# Shaping a minibinder against glycine cleavage system H protein

Our target was the lipoyl-binding domain of glycine cleavage system H protein from *Endomicrobium trichonymphae*.

Target sequence: KAKVGITDFAQYEITDVVHVELPEIGKQVKKAQPAAVVESVKSAFDIYSPLSGKILEVNDSVLRSPEVINQSPYENGYLFIIE

Starting binder sequence: GKDLKDVEFVYIEFLKKDLKKEKVKLEIYDAETDKPIFKGSKEENKLVAKNLLSKKGGYKISQVLGIPDSVSGSYVEYEDDNGNPKFPIMFKLQ

Predicted structure:
Amino acid sequence: KAKVGITDFAQYEITDVVHVELPEIGKQVKKAQPAAVVESVKSAFDIYSPLSGKILEVNDSVLRSPEVINQSPYENGYLFIIE
Amino acid sequence: GKDLKDVEFVYIEFLKKDLKKEKVKLEIYDAETDKPIFKGSKEENKLVAKNLLSKKGGYKISQVLGIPDSVSGSYVEYEDDNGNPKFPIMFKLQ
């Protein structure tokens, strides 16, 4: 079981996050495969999974409040969990 | 080892607790093969550890490695087979 998110420096480079696309639960992802999209007012950024596995959970909080990614990237702003 | 110019994704693996103590050993792995492709000097390890969680840490890592920067850093937090919490960070090299 592994929690995946973006780093503090990644959210800083992306700037204000306004929208997030998360993978579907049950999807199999491979290391370095695009798994999510984070969108700022400026651009959309592919988020590549750092680990291979099946998507077990997604963080609904970032769907409802994308700015949590900027405020707490390592804690409340994680993106998904893989097994 | 593989030439860094041919590598699109790399990761640095360390224990989460070591980050706060600047004990991160800079050992860069090719994300596709999981083979080590670079080991940092003592000076490079200190520089990376000092800046790894800063807002510009990815920029500092690319400068230390002498590679073009397009940092889209993602992390994973998990426990290894011995129960040790790990916090590897993956970078997409340009």

Every structure and every effect on binding here came from computational prediction, and none was measured.

## Strand 4 and the loop leading into it

Let's begin with S74G, in strand 4 of the binder. The serine hydrogen-bonded to the backbone of target Y48. This variant scored below the starting design, which remained the incumbent, and it could not be placed on the target with confidence. Glycine has no hydroxyl to offer and makes a strand more flexible, and either could have hurt.

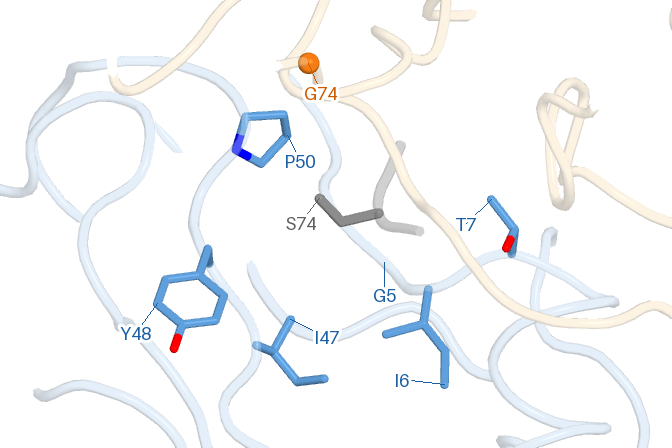
S74G laid onto the earlier design's pose, with the old side chain in gray, the new residue in orange and target residues, including T7, Y48 and P50, in blue. Throughout, dashed lines are the polar contacts of just the one model drawn; only those that persist from model to model count as bonds in the text.

One step back along the chain, G73W put tryptophan in place of a loop glycine whose backbone hydrogen-bonded to target T7. It underperformed in silico and was dropped. No reliable binding geometry emerged, perhaps because so large a ring had nowhere to go where the two backbones met.

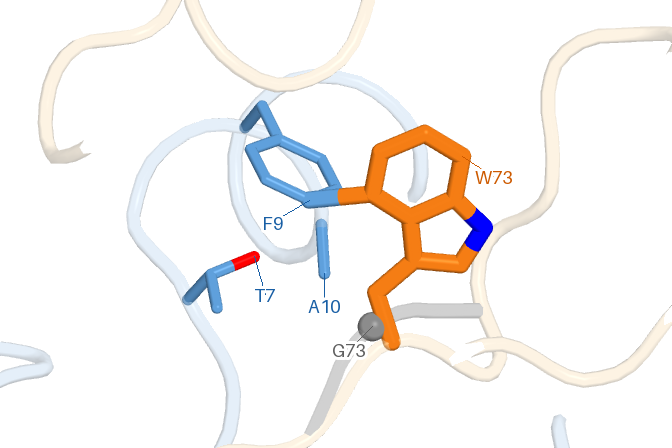
G73W beside target T7, F9 and A10.

G73A gave that same glycine, the partner of target T7, a methyl group. The variant outperformed the starting design and became the incumbent. In this model A73 rested against target F9, although the bonds to T7 did not register, and binder K55 gained packing against target D8. Taken with the tryptophan result, this suggested room for a small nonpolar group but not a bulky one.

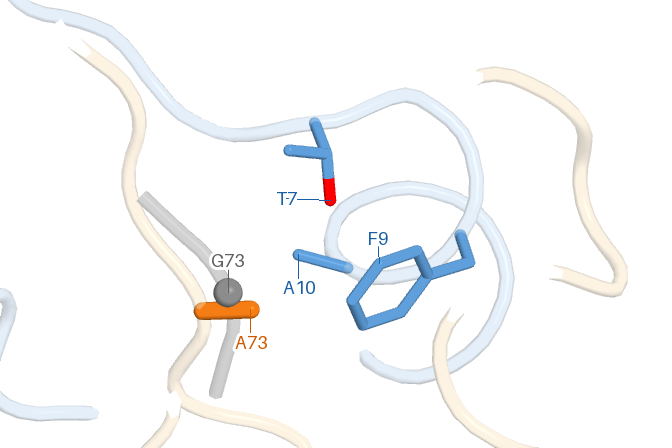
G73A beside target T7, F9 and A10.

## Around target D8 and Y48

Now to another binder loop, where S54P replaced a serine that only grazed target D8 and F9. The variant fell far below the incumbent, and its position on the target was uncertain. Proline restricts the backbone and removes its amide hydrogen, so the loop probably needed a shape or a hydrogen bond that proline could not supply.

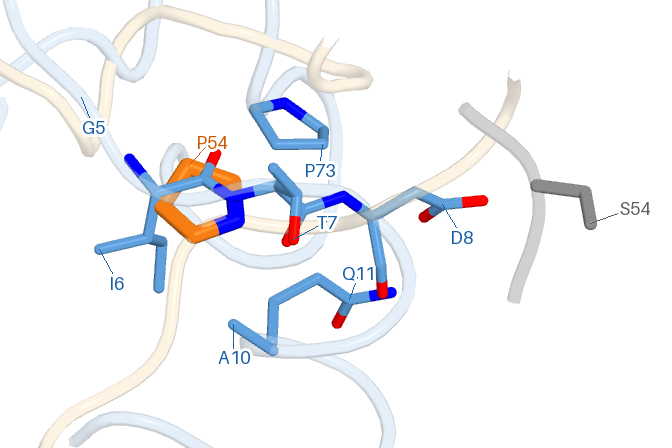
S54P laid onto the earlier design's pose, near target T7, D8, A10 and Q11.

Next door, K55L changed a lysine that formed a salt bridge with target D8 and lay against both D8 and Y12. It underperformed by a wide margin, so the lysine stayed. The prediction yielded no dependable complex. Leucine offers hydrocarbon but no charge, which made the lost pairing with the aspartate a likely cause.

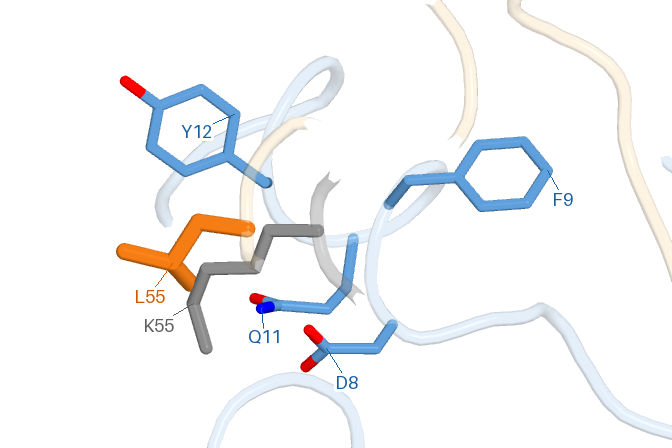
K55L with target D8, F9, Q11 and Y12.

The binder had an F9 of its own, in strand 1, nestled against target A32 and Y48. With F9I, the design scored far below the incumbent and was set aside. There was no trustworthy arrangement to inspect, but a shorter, beta-branched side chain plausibly could not match the reach and flat face of the ring.

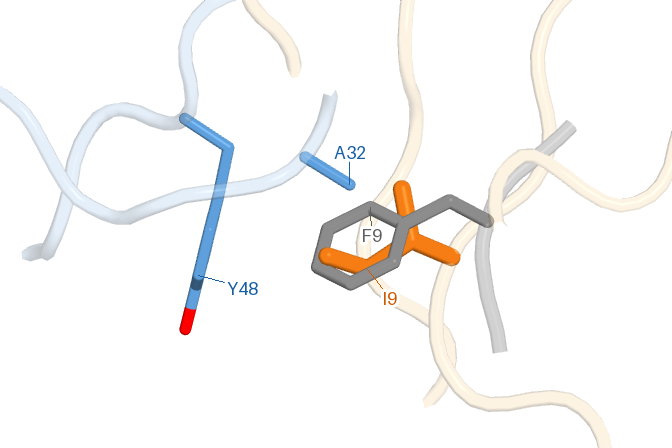
The binder mutation F9I facing target A32 and Y48.

## The patches at target P50 and F9

Back in strand 4, V76A trimmed a valine that touched target A2, V4 and P50. This variant outperformed the incumbent in silico, and the mutation was carried forward with G73A. The alanine contacted target P50 and L51, while binder I89 lost its contact with target T7. A smaller side chain may have let the strand settle more comfortably toward P50 and L51.

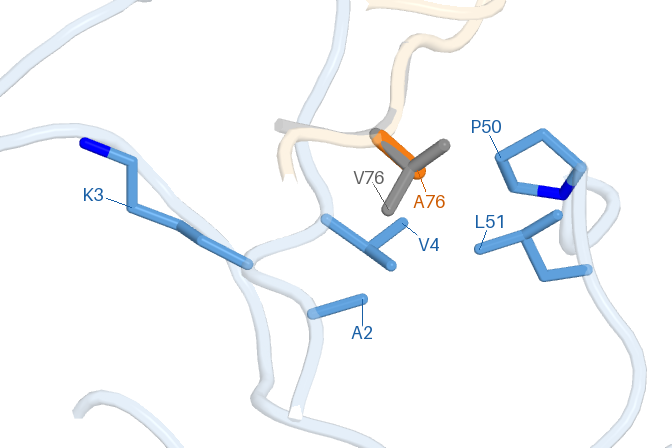
V76A among target A2, V4, P50 and L51.

G58E introduced an acid into binder helix 3, where the glycine just brushed target F9. It scored below the incumbent and was not kept. The glutamate found no lasting partner. Elsewhere, a backbone hydrogen bond to target Y74 passed from binder L53 to L52, binder I89 regained target T7, and binder K55 came away from target Y12. The added bulk or charge may have nudged the neighbouring loop out of place.

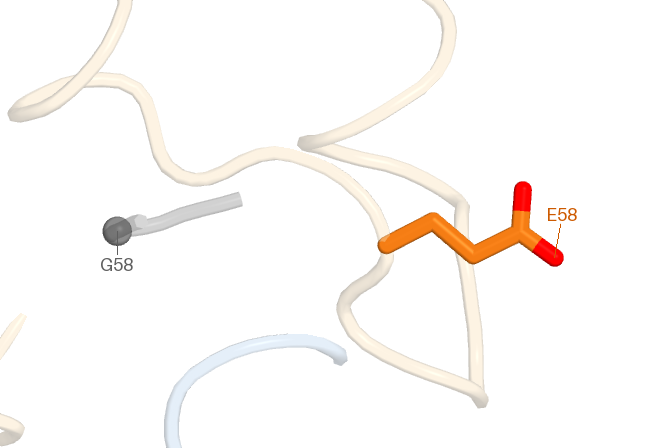
G58E with the old binder laid onto the new pose and no target residue near enough to be drawn.

In strand 5, M90W enlarged a methionine that sat against target A32, Y48 and P50. The result underperformed, leaving the incumbent in place. Tryptophan held on to A32 and P50 and reached target K31, but gave up Y48. The flexible methionine probably followed this surface better than a rigid ring system could.

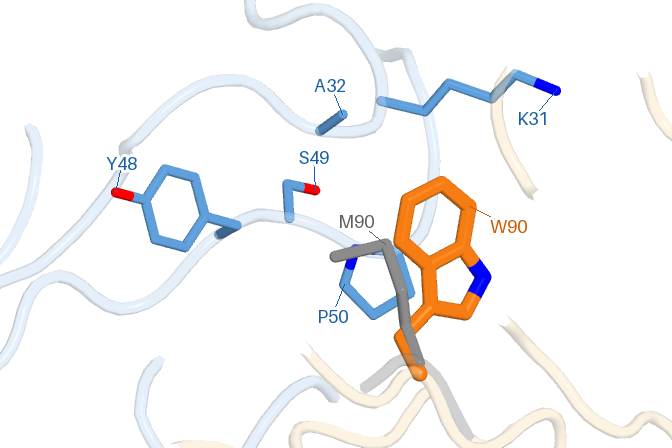
M90W with target K31, A32, Y48 and P50.

On the same strand, P88L replaced a proline with only a glancing contact to target L51. This one scored above the incumbent and took its place. Yet the leucine merely skimmed target P50 and L51, so the contacts did not explain the gain. One possibility is that removing proline let the strand adopt a more regular backbone.

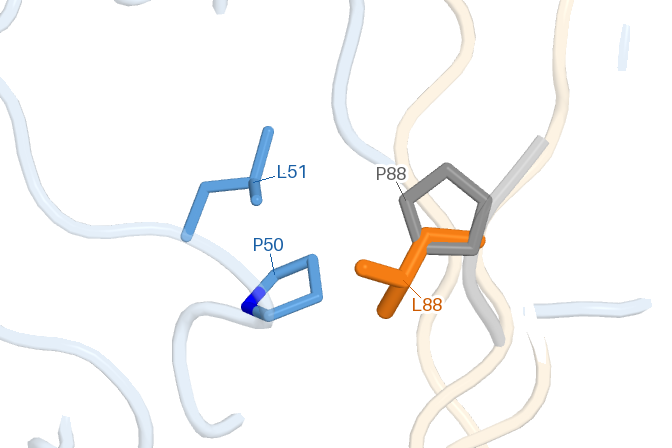
P88L near target P50 and L51.

D69V changed a loop aspartate that had no consistent contact with the target. The variant outperformed the incumbent in silico, so V69 was retained. The valine packed against target F9, as did binder A73, which lost a hydrogen bond to target T7. Binder S72 gained contact with target Y48, and binder K55 exchanged its packing on target D8 for a backbone hydrogen bond. Covering an aromatic ring with a nonpolar side chain was a plausible source of the benefit, though the surrounding shifts may have contributed.

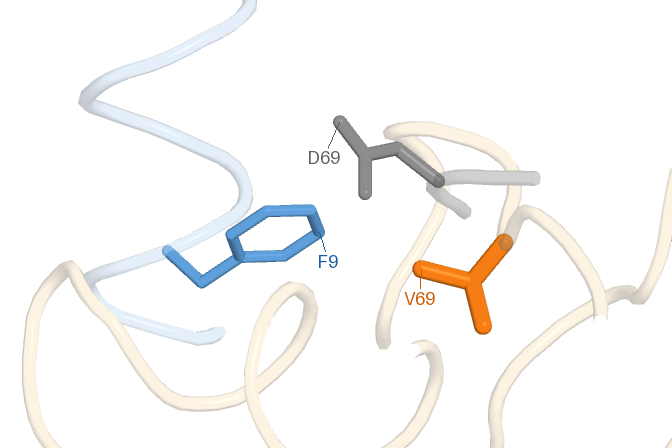
D69V beside target F9, with the old binder laid onto the new pose.

## Target Y74, K31 and the helix from D8 to E13

Consider binder L53, a loop residue that leaned on target Y74 and hydrogen-bonded to it through the backbone. L53V scored about level with the incumbent and was not adopted. Valine preserved both interactions, and binder F87 also came against Y74. Since the hydrogen bond came from the main chain, a shorter hydrophobic side chain apparently served equally well.

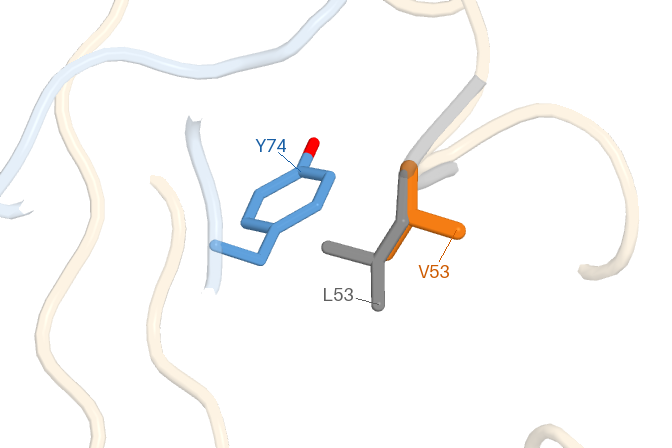
L53V next to target Y74.

In strand 1, Y11Q replaced a tyrosine that scarcely reached target K31. The outcome was essentially unchanged, and the tyrosine remained. Glutamine hydrogen-bonded to the backbone of target P50, binder L88 settled onto target P50 and L51, and binder F91 met target F9. Those added contacts brought no clear advantage, perhaps because taking a polar group out of water offset them.

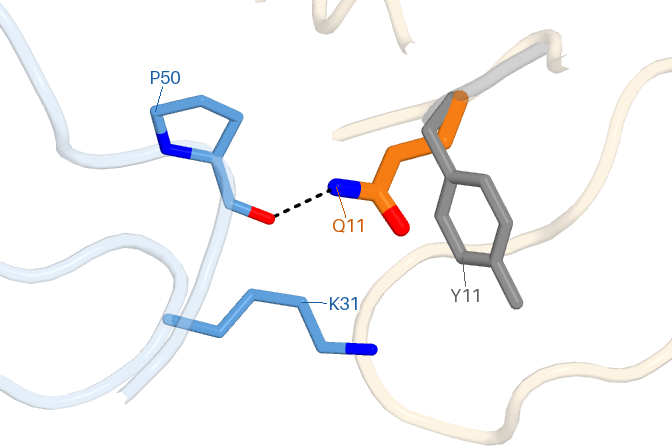
Y11Q with target K31 and P50.

K55R returned to the lysine that engaged target D8 through a salt bridge and a backbone hydrogen bond while lying along target Y12. It performed on a par with the incumbent, which kept its lysine. Arginine reproduced all of those interactions. Set beside K55L, this suggested that a long, positively charged side chain mattered more than the exact group at its tip.

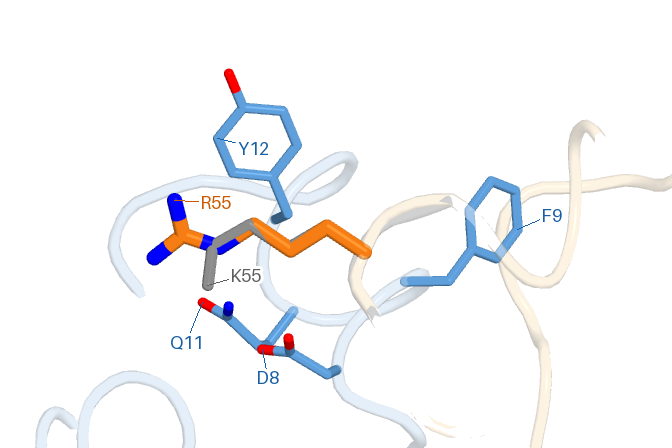
K55R with target D8, F9, Q11 and Y12.

In helix 3, Y59S removed a ring that contacted target F9 and E13, from a residue that also hydrogen-bonded to E13. The variant scored neither clearly above nor below the incumbent and went no further. Serine retained only a faint touch on F9, so the contacts did not account for the tie. Possibly binder V69 and A73 already covered enough of that ring.

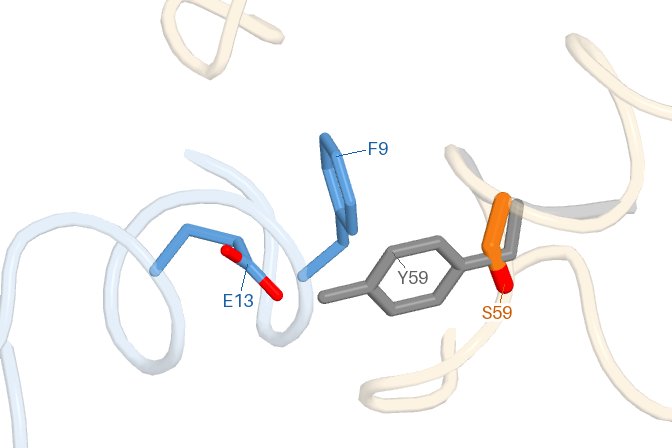
Y59S near target F9 and E13.

Y75F took the hydroxyl off a strand 4 tyrosine. That residue lay across target V4, G5, I6, T7, P73 and Y74, paired its backbone with target G5, and hydrogen-bonded to the backbone of target P73. In silico the change made little difference, and the incumbent stood. Phenylalanine lost the bond to P73 and the contact with V4 but kept the rest, implying that the ring and the backbone did most of the work.

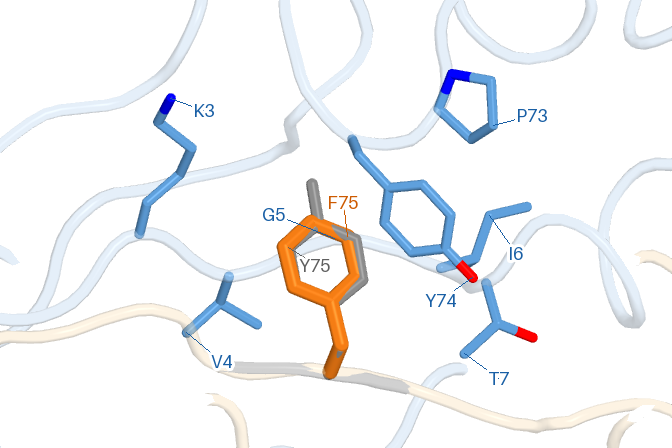
Y75F among target V4, G5, I6, T7, P73 and Y74.

L53I rearranged the branching of the leucine that met target Y74 through both side chain and backbone. It roughly matched the incumbent and was not carried forward. Like valine, isoleucine kept both interactions, and binder F87 again reached Y74. The position seemed indifferent to which of these aliphatic shapes it held.

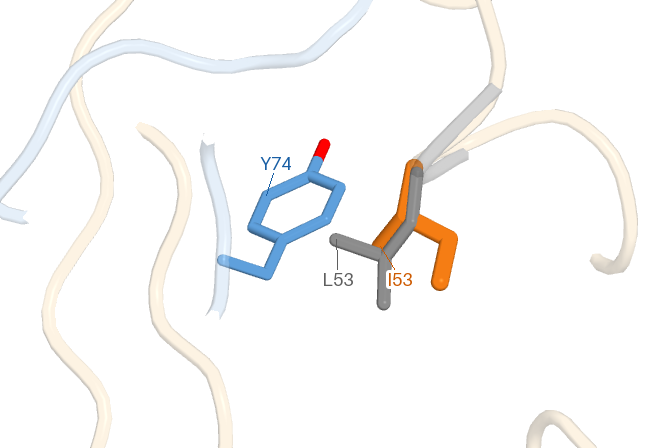
L53I next to target Y74.

## The interface as a whole

The best design overall carried D69V, G73A, V76A and P88L. It scored far above the starting design, and its interface was predicted with confidence.

Final binder sequence: GKDLKDVEFVYIEFLKKDLKKEKVKLEIYDAETDKPIFKGSKEENKLVAKNLLSKKGGYKISQVLGIPVSVSASYAEYEDDNGNPKFLIMFKLQ

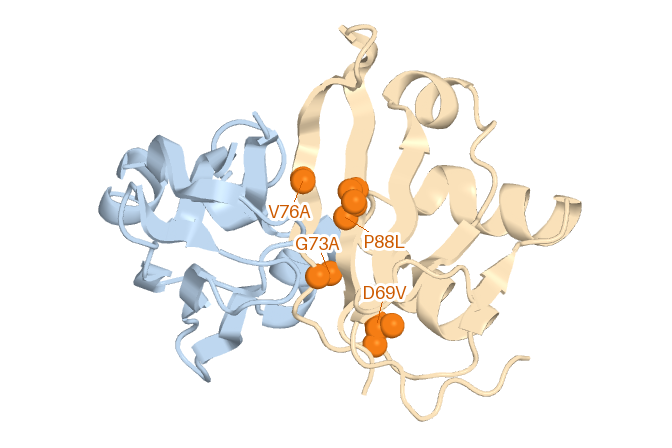
The whole final complex, with the target in pale blue, the binder in pale orange and the side chains that differ from the start as orange spheres.

So what did this target want from a binder? The predictions favored a strand laid along the target's own backbone, with binder A73, Y75 and E77 pairing with target T7, G5 and K3. Along that stretch they preferred alanine at 73 and 76, and a serine at 74 to hydrogen-bond to the backbone of target Y48. At 75, either tyrosine or phenylalanine served.

At the target's helix, they favored a long positive side chain at binder 55, lysine or arginine, opposite D8, together with modest nonpolar groups at 69 and 73 over target F9. On the patch formed by target A32, Y48 and P50, they preferred phenylalanine at binder 9 and methionine at 90, with leucine rather than proline nearby at 88. Binder 53 accepted leucine, valine or isoleucine against target Y74, and positions 11 and 59 each tolerated the smaller polar residue tried there.

The changes most worth avoiding, for predicted binding, were proline at binder 54, swapping the charge at 55 for leucine, and swapping the ring at 9 for isoleucine. The predictions also argued, less strongly, against tryptophan at 73 or 90, glycine at 74 and glutamate at 58.